# Fitting a nanobody to yeast Rpn7

A proline sits within a helix, flanked by two aromatic residues. Around it lies our site on the PCI domain of Rpn7, a regulatory subunit of the Saccharomyces cerevisiae 26S proteasome. Every structure and outcome here is computed, with no experiment behind it.

Here is the target: NFKEAAKLLVDSLATFTSIELTSYESIATYASVTGLFTLERTDLKSKVIDSPELLSLISTTAALQSISSLTISLYASDYASYFPYLLETYANVLIPCKYLNRHADFFVREMRRKVYAQLLESYKTLSLKSMASAFGVSVAFLDNDLGKFIPNKQLNCVIDRVNGIVETNRPDN

And here is our starting nanobody: QWQLVESGGGLVQAGGSLRLSCTASGFTVSTVFMGWYRQTAGNEREWVAFIYENGSTNYADSVKGRFTISRDNAKNTVYLQMNSLKPEDTAVYYCAALDLSTDRPSWGQGTPVTVSS

Backbone model:
């Protein structure tokens, strides 16, 4: 379970000795990736982006720079930069890490779901054209990609293809 | 199957120009988002320039104003025009695209660029 593993690894980094395991930089990289994957947005800033332990390593660890930029782009809703940093993180962080490389494709898929879910939290309805424009993709690309998540209930929305809109289940309560 | 082939790299004097090409097969370049990344010896890849499916572009600060990404849909090719080249631009340049069928990026083999001072 990545979610529990991420919390344990992030919380324990300050006390961890890597003599018998992978390097401290590798453990920090693993914790950053699993934290991004599993943590809620409210925890993401405090436990990943602003973590003193991770910040102390980021200037000397290029892999941490990539994952940090990806995490910041998600947190700050910088959707235009998100996919370029996702591809950078894939190449610099996921593939070289012996613990993560077999999950790299799944990570990319889940990071797309996560950013779509975040954008959709703000709307009851949203045009496909507006949503596609935020990411710099075509409507056809977005329609196809959303279609991978909606049938599996991984996104709480429906696509009205006649009118070109995405309708969310966001309640007004 | 998706393939990306880079070309156009070489040796050039500082202040010079090169145009890199990335020809795609197995998909249409206008249906995905594509970009150029570069990797210096002993370092990780960093993104350089990106062209989105809707035609908009984005650039890393280090190349903004000097590099231009474009595409030619008839030739199924993405270009990187590199002007005012500096020695720090020396790298292997890679073309990348996100392959929706496998959820993984597709990469070319890279084209080396050397900028002499």
């Amino acid at each position: 379970n990545f979610k529990e593993a991420a919390k344990l690894l992030v919380d324990s980094l300050a006390t961890f000795t890597s003599i018998e395991l992978t390097s401290y930089e590798s453990i920090a990289t693993y914790a950053s990736v699993t934290g991004l994957f599993t943590l809620e947005r409210t925890d993401l800033k405090s436990k990943v982006i602003d973590s003193p332990e991770l910040l102390s390593l980021i200037s000397t660890t290029a892999a941490l720079q990539s994952i940090s930029s990806l995490t910041i782009s998600l947190y700050a809703s910088d959707y235009a930069s998100y996919f370029p940093y996702l591809l950078e993180t894939y190449a610099n962080v996921l593939i070289p890490c012996k613990y993560l490389n077999r999950h790299a494709d799944f990570f990319v898929r889940e990071m797309r779901r996560k950013v779509y879910a975040q954008l959709l939290e703000s709307y009851k309805t949203l045009s496909l054209k507006s949503m596609a424009s935020a990411f710099g993709v075509s409507v056809a690309f977005l329609d196809n990609d959303l279609g991978k998540f909606i049938p599996n209930k991984q996104l709480n929305c429906v696509i009205d293809r006649v009118n070109g809109i995405v309708e969310t289940n966001r309640p007004d309560n | 199957q998706w393939q990306l082939v880079e070309s156009g790299g070489g040796l050039v004097q500082a202040g010079g120009s090169l145009r890199l090409s990335c020809t795609a097969s197995g998909f249409t370049v206008s249906t995905v988002f594509m970009g150029w990344y570069r990797q210096t010896a002993g370092n990780e890849r960093e993104w350089v320039a990106f062209i989105y499916e809707n035609g908009s572009t984005n650039y890393a600060d280090s190349v903004k104003g000097r590099f231009t990404i474009s595409r030619d849909n008839a030739k199924n090719t993405v270009y990187l025009q590199m002007n005012s080249l500096k020695p720090e631009d020396t790298a292997v340049y890679y073309c990348a695209a996100l392959d929706l069928s496998t959820d993984r990026p597709s990469w070319g083999q890279g084209t080396p660029v050397t900028v002499s001072s």

We number residues sequentially along each chain, rather than by an antibody scheme.

## Round 1

We begin with phenylalanine 33 to aspartate and glutamate 53 to leucine, a pair predicted to match the starting design. In CDR1, position 33 leaves the target's Phe83 and Phe141 for Gly136 and Val137. In CDR2, leucine stays against the target's loop but loses glutamate's hydrogen bonds to Gly136 and Ser138. New hydrogen bonds elsewhere may compensate. The starting design remains the running best.

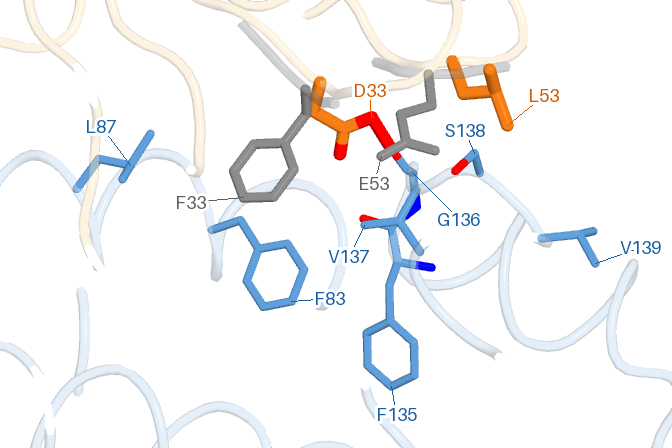
Phenylalanine 33 to aspartate and glutamate 53 to leucine, with old side chains gray, new ones orange, and target residues, including Phe83, Val137 and Ser138, blue. Only one of the repeated predictions is pictured each time, with dashes for its possible hydrogen bonds; the text follows the consensus of the predictions, so the two can differ.

## Round 2

Aspartate 103 to valine makes for a far worse predicted binder. This CDR3 aspartate forms salt bridges with the target's Arg109, Arg112 and Lys148, whereas valine merely rests against target Asp105. The likely cost is leaving a basic patch without a negative partner, and we keep aspartate.

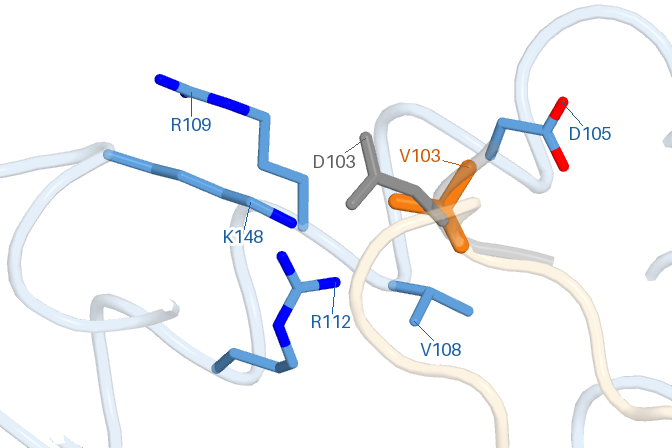
Aspartate 103 to valine, with target Asp105, Arg109, Arg112 and Lys148.

## Round 3

Next comes leucine 100 to alanine, whose computed binding is equivalent to the running best's. Both CDR3 residues touch the target's Phe141 and hydrogen-bond through their backbone to its Lys148. That bond needs no particular side chain, which may explain why leucine's bulk is dispensable. Leucine stays.

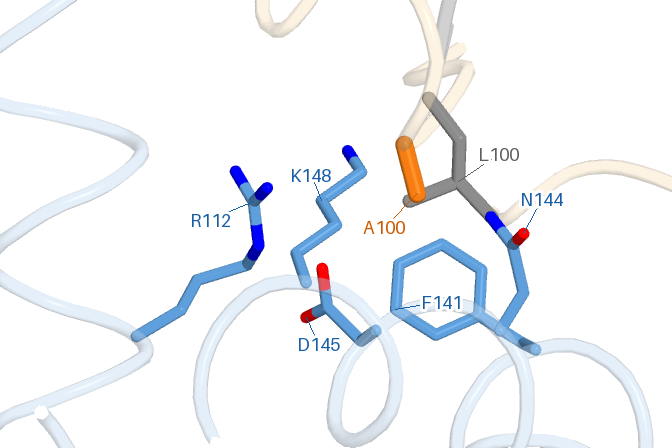
Leucine 100 to alanine, with target Phe141 and Lys148.

## Round 4

With glutamate 53 to lysine, the modelled hold on the target is looser. Lysine still lies against the target's Val137, Ser138 and Phe141, but the hydrogen bonds to that loop disappear. Leucine loses them too in round 1's paired replacement, without a net penalty, so positive charge may be the trouble, although no contact shows repulsion. We keep glutamate.

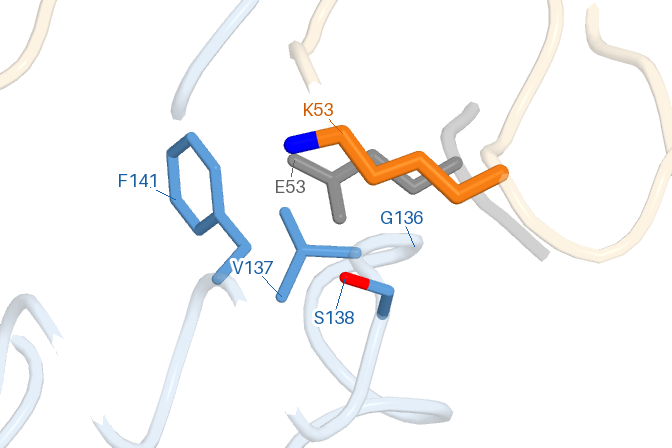
Glutamate 53 to lysine, with target Gly136, Val137, Ser138 and Phe141.

## Round 5

With leucine 100 to threonine in place, we expect the nanobody to bind better. Threonine preserves leucine's contacts, touches the target's Arg112 and adds a side-chain hydrogen bond to its Lys148, which loses its salt bridge to binder Asp103. A small hydroxyl-bearing residue plausibly suits this polar edge, at least while that new bond forms. This becomes the running best.

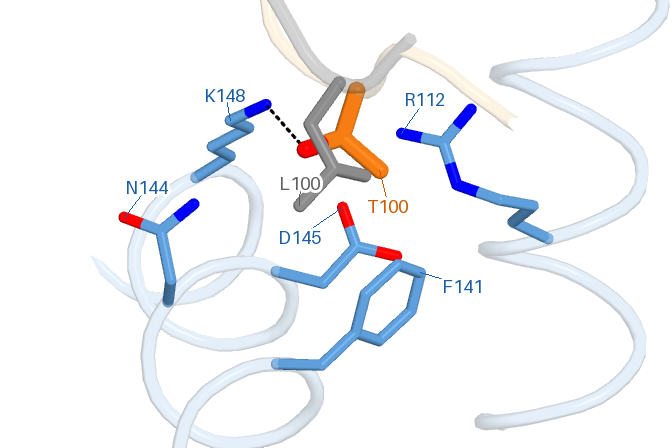
Leucine 100 to threonine, with target Arg112, Phe141 and Lys148.

## Round 6

Aspartate 103 to arginine is predicted to underperform the running best. Salt bridges to the target's Arg109 and Arg112 give way to a positive charge near both of them and Lys148. Arginine does hydrogen-bond to the backbone of Lys148, perhaps softening the penalty. As with valine, the inference is that this patch prefers an acid, and aspartate stays.

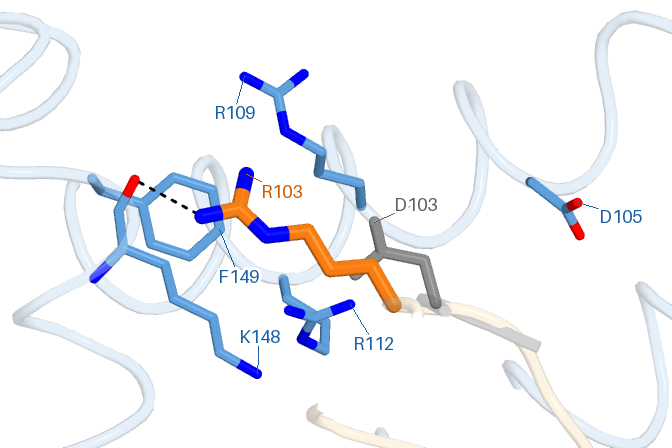
Aspartate 103 to arginine, with target Arg109, Arg112 and Lys148.

## Round 7

Valine 32 to leucine and tyrosine 52 to glutamine together leave predicted binding essentially unchanged. In CDR1, valine has no lasting contact, and leucine only grazes target Phe141. In CDR2, glutamine stays against target Gly136 but loses tyrosine's hydrogen bond to the Ala80 backbone. A new bond from binder Ser30 to target Ser138 may offset that. Neither replacement is kept.

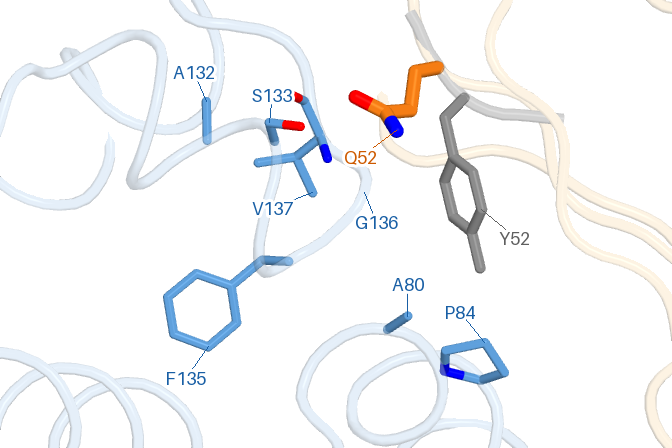
Tyrosine 52 to glutamine, with target Ala80, Phe135 and Gly136.

## Round 8

Now we compare phenylalanine 33 to tyrosine plus proline 105 to valine with the running best, and computed binding is better. Tyrosine keeps a ring against the target's Phe83 and Val137, though contact with Phe141 drops out here. In CDR3, valine covers target Leu87 and Tyr90, as proline does.

Nearby, binder Phe50 reaches target Phe83, and binder Tyr52 gains a hydrogen bond to the backbone of target Tyr79. The aromatic cluster may be settling more snugly, but we cannot credit either replacement alone. Both go forward.

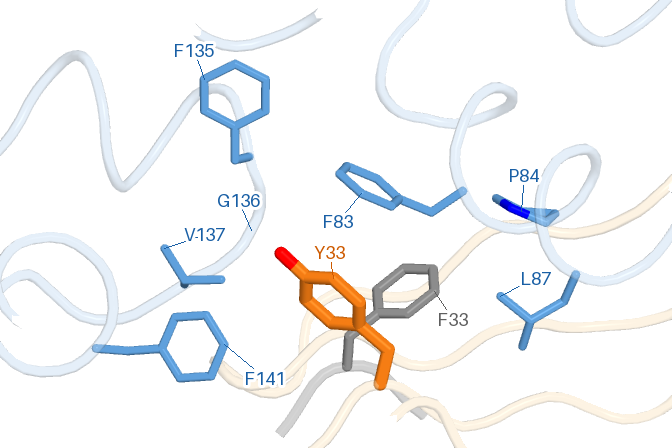
Phenylalanine 33 to tyrosine, with target Phe83, Val137 and Phe141.

## Round 9

After leucine 98 to valine and arginine 104 to alanine, both in CDR3, the modelled grip is neither firmer nor looser. Valine retains contact with the target's Leu87 and adds Val108. Arginine only brushes target Asp105 in this comparison, as does alanine, so its long side chain seems to contribute little. The running best stands.

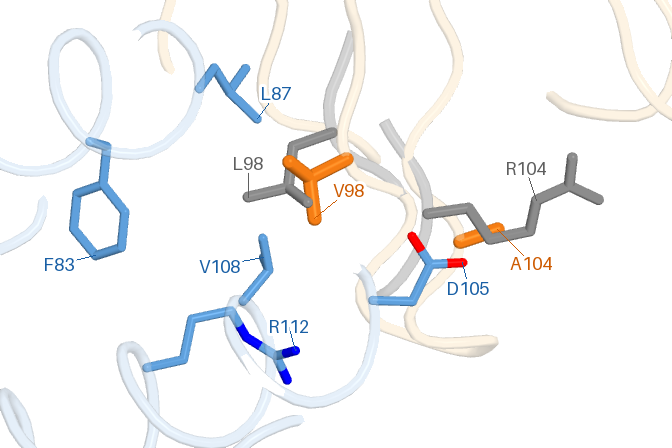
Leucine 98 to valine and arginine 104 to alanine, with target Leu87, Asp105 and Val108.

## Round 10

Reverting threonine 100 to leucine gives a nanobody expected to bind about the same. Both residues touch the target's Arg112 and Phe141 and make backbone hydrogen bonds to Arg112 and Lys148. Threonine's side-chain bond is absent from the running best here, which may be why its earlier advantage does not reappear. We keep threonine.

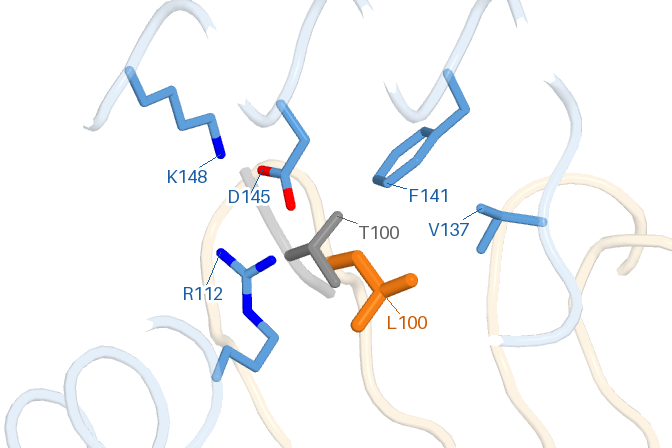
Threonine 100 to leucine, with target Arg112, Phe141 and Lys148.

## Round 11

Tyrosine 52 to phenylalanine with threonine 100 to methionine is predicted to match the running best. Without its hydroxyl, position 52 loses hydrogen bonds to the backbone of target Tyr79 and Ala80, but the ring still meets Ala80, Phe83 and Gly136. Methionine reaches target Phe83 and loses the backbone bond to Lys148. Either the lost bonds matter little or new contacts balance them. Neither replacement goes forward.

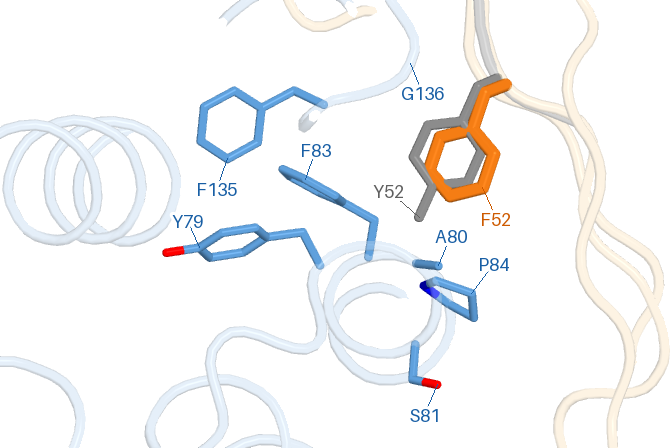
Tyrosine 52 to phenylalanine, with target Tyr79, Ala80, Phe83 and Gly136.

## Round 12

Asparagine 58 to glutamate makes for a slightly better predicted binder. This CDR2 position still touches target Ala80 but no longer hydrogen-bonds to its backbone, and binder Asp103 loses its salt bridge to target Arg109. The contacts do not explain the small gain. Glutamate joins the running best.

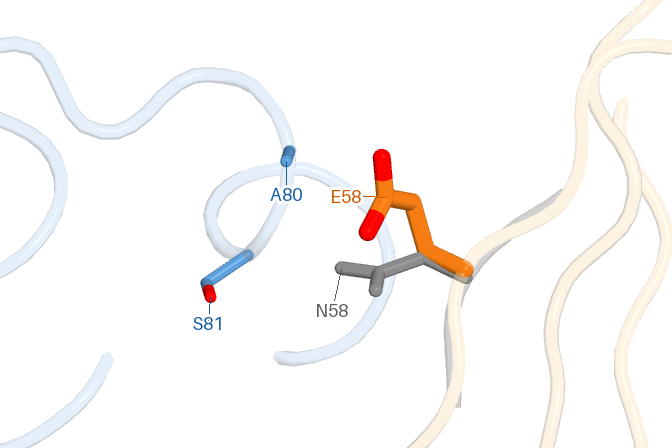
Asparagine 58 to glutamate, with target Ala80 and Ser81.

## Round 13

Threonine 100 to leucine returns against the updated running best, and computed binding is again equivalent. Leucine keeps the contacts with the target's Arg112, Phe141 and Lys148 and adds a backbone hydrogen bond to Arg112, while binder Glu53 loses a bond to target Ser138. Position 100 appears to work largely through its backbone. Threonine stays.

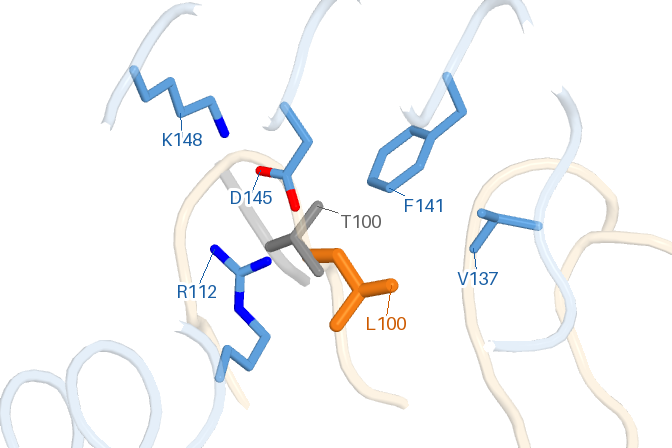
Threonine 100 to leucine, with target Arg112, Phe141, Asp145 and Lys148.

## Round 14

With threonine 31 to isoleucine, the predicted hold is looser. This CDR1 threonine only skims target Phe141, and isoleucine makes no consistent contact. Binder Val32 gains contacts, but binder Tyr33 loses target Phe141, and binder Tyr52 loses its bond to target Tyr79 and its contact with Phe83. The harm may therefore be indirect, through shifted loops. We keep threonine.

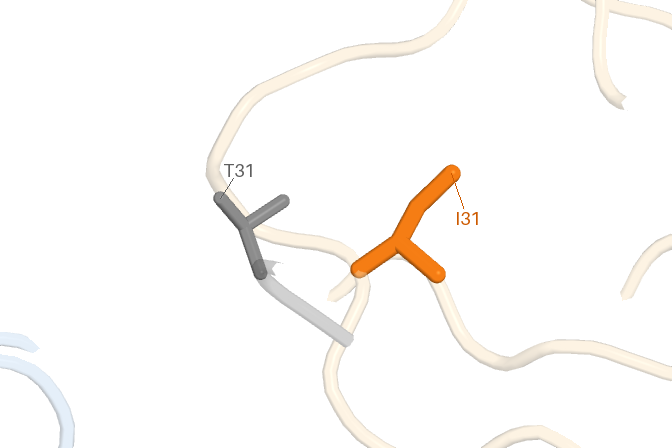
Threonine 31 to isoleucine, with the old binder laid onto the new pose and no target residue near enough to draw.

## What the predictions favor

The overall best carries phenylalanine 33 to tyrosine, asparagine 58 to glutamate, leucine 100 to threonine and proline 105 to valine. It is predicted to bind far better than the start, with a confidently modelled interface.

Here is its sequence: QWQLVESGGGLVQAGGSLRLSCTASGFTVSTVYMGWYRQTAGNEREWVAFIYENGSTEYADSVKGRFTISRDNAKNTVYLQMNSLKPEDTAVYYCAALDTSTDRVSWGQGTPVTVSS

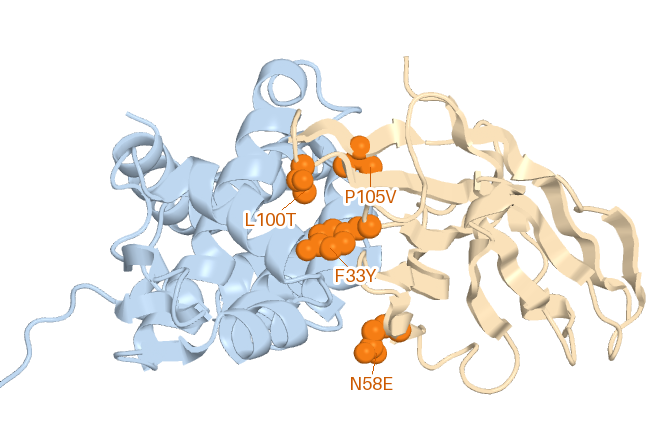
The whole final complex, with the target pale blue, the binder pale orange and side chains that differ from the start as orange spheres.

So what does this target want? Most clearly, the predictions favor an acid at binder position 103, facing the target's basic patch and paired with Arg112.

They also favor a broad nonpolar cover over the target's helix from Phe83 to Ala91. In the binder, aromatic residues at 33, 50 and 52 and aliphatic ones at 98 and 105 supply it, alongside framework Tyr37, Trp47 and Trp107, though Phe50 and the framework remain untested. Binder Glu53 and Asn54 hydrogen-bond to the target's loop around Gly136.

Binder position 100 accepts several side chains while its backbone bonds to the basic patch, with threonine ahead in only one setting, and glutamate at 58 is a slight preference. The predictions argue against valine or arginine at 103, lysine at 53 and isoleucine at 31.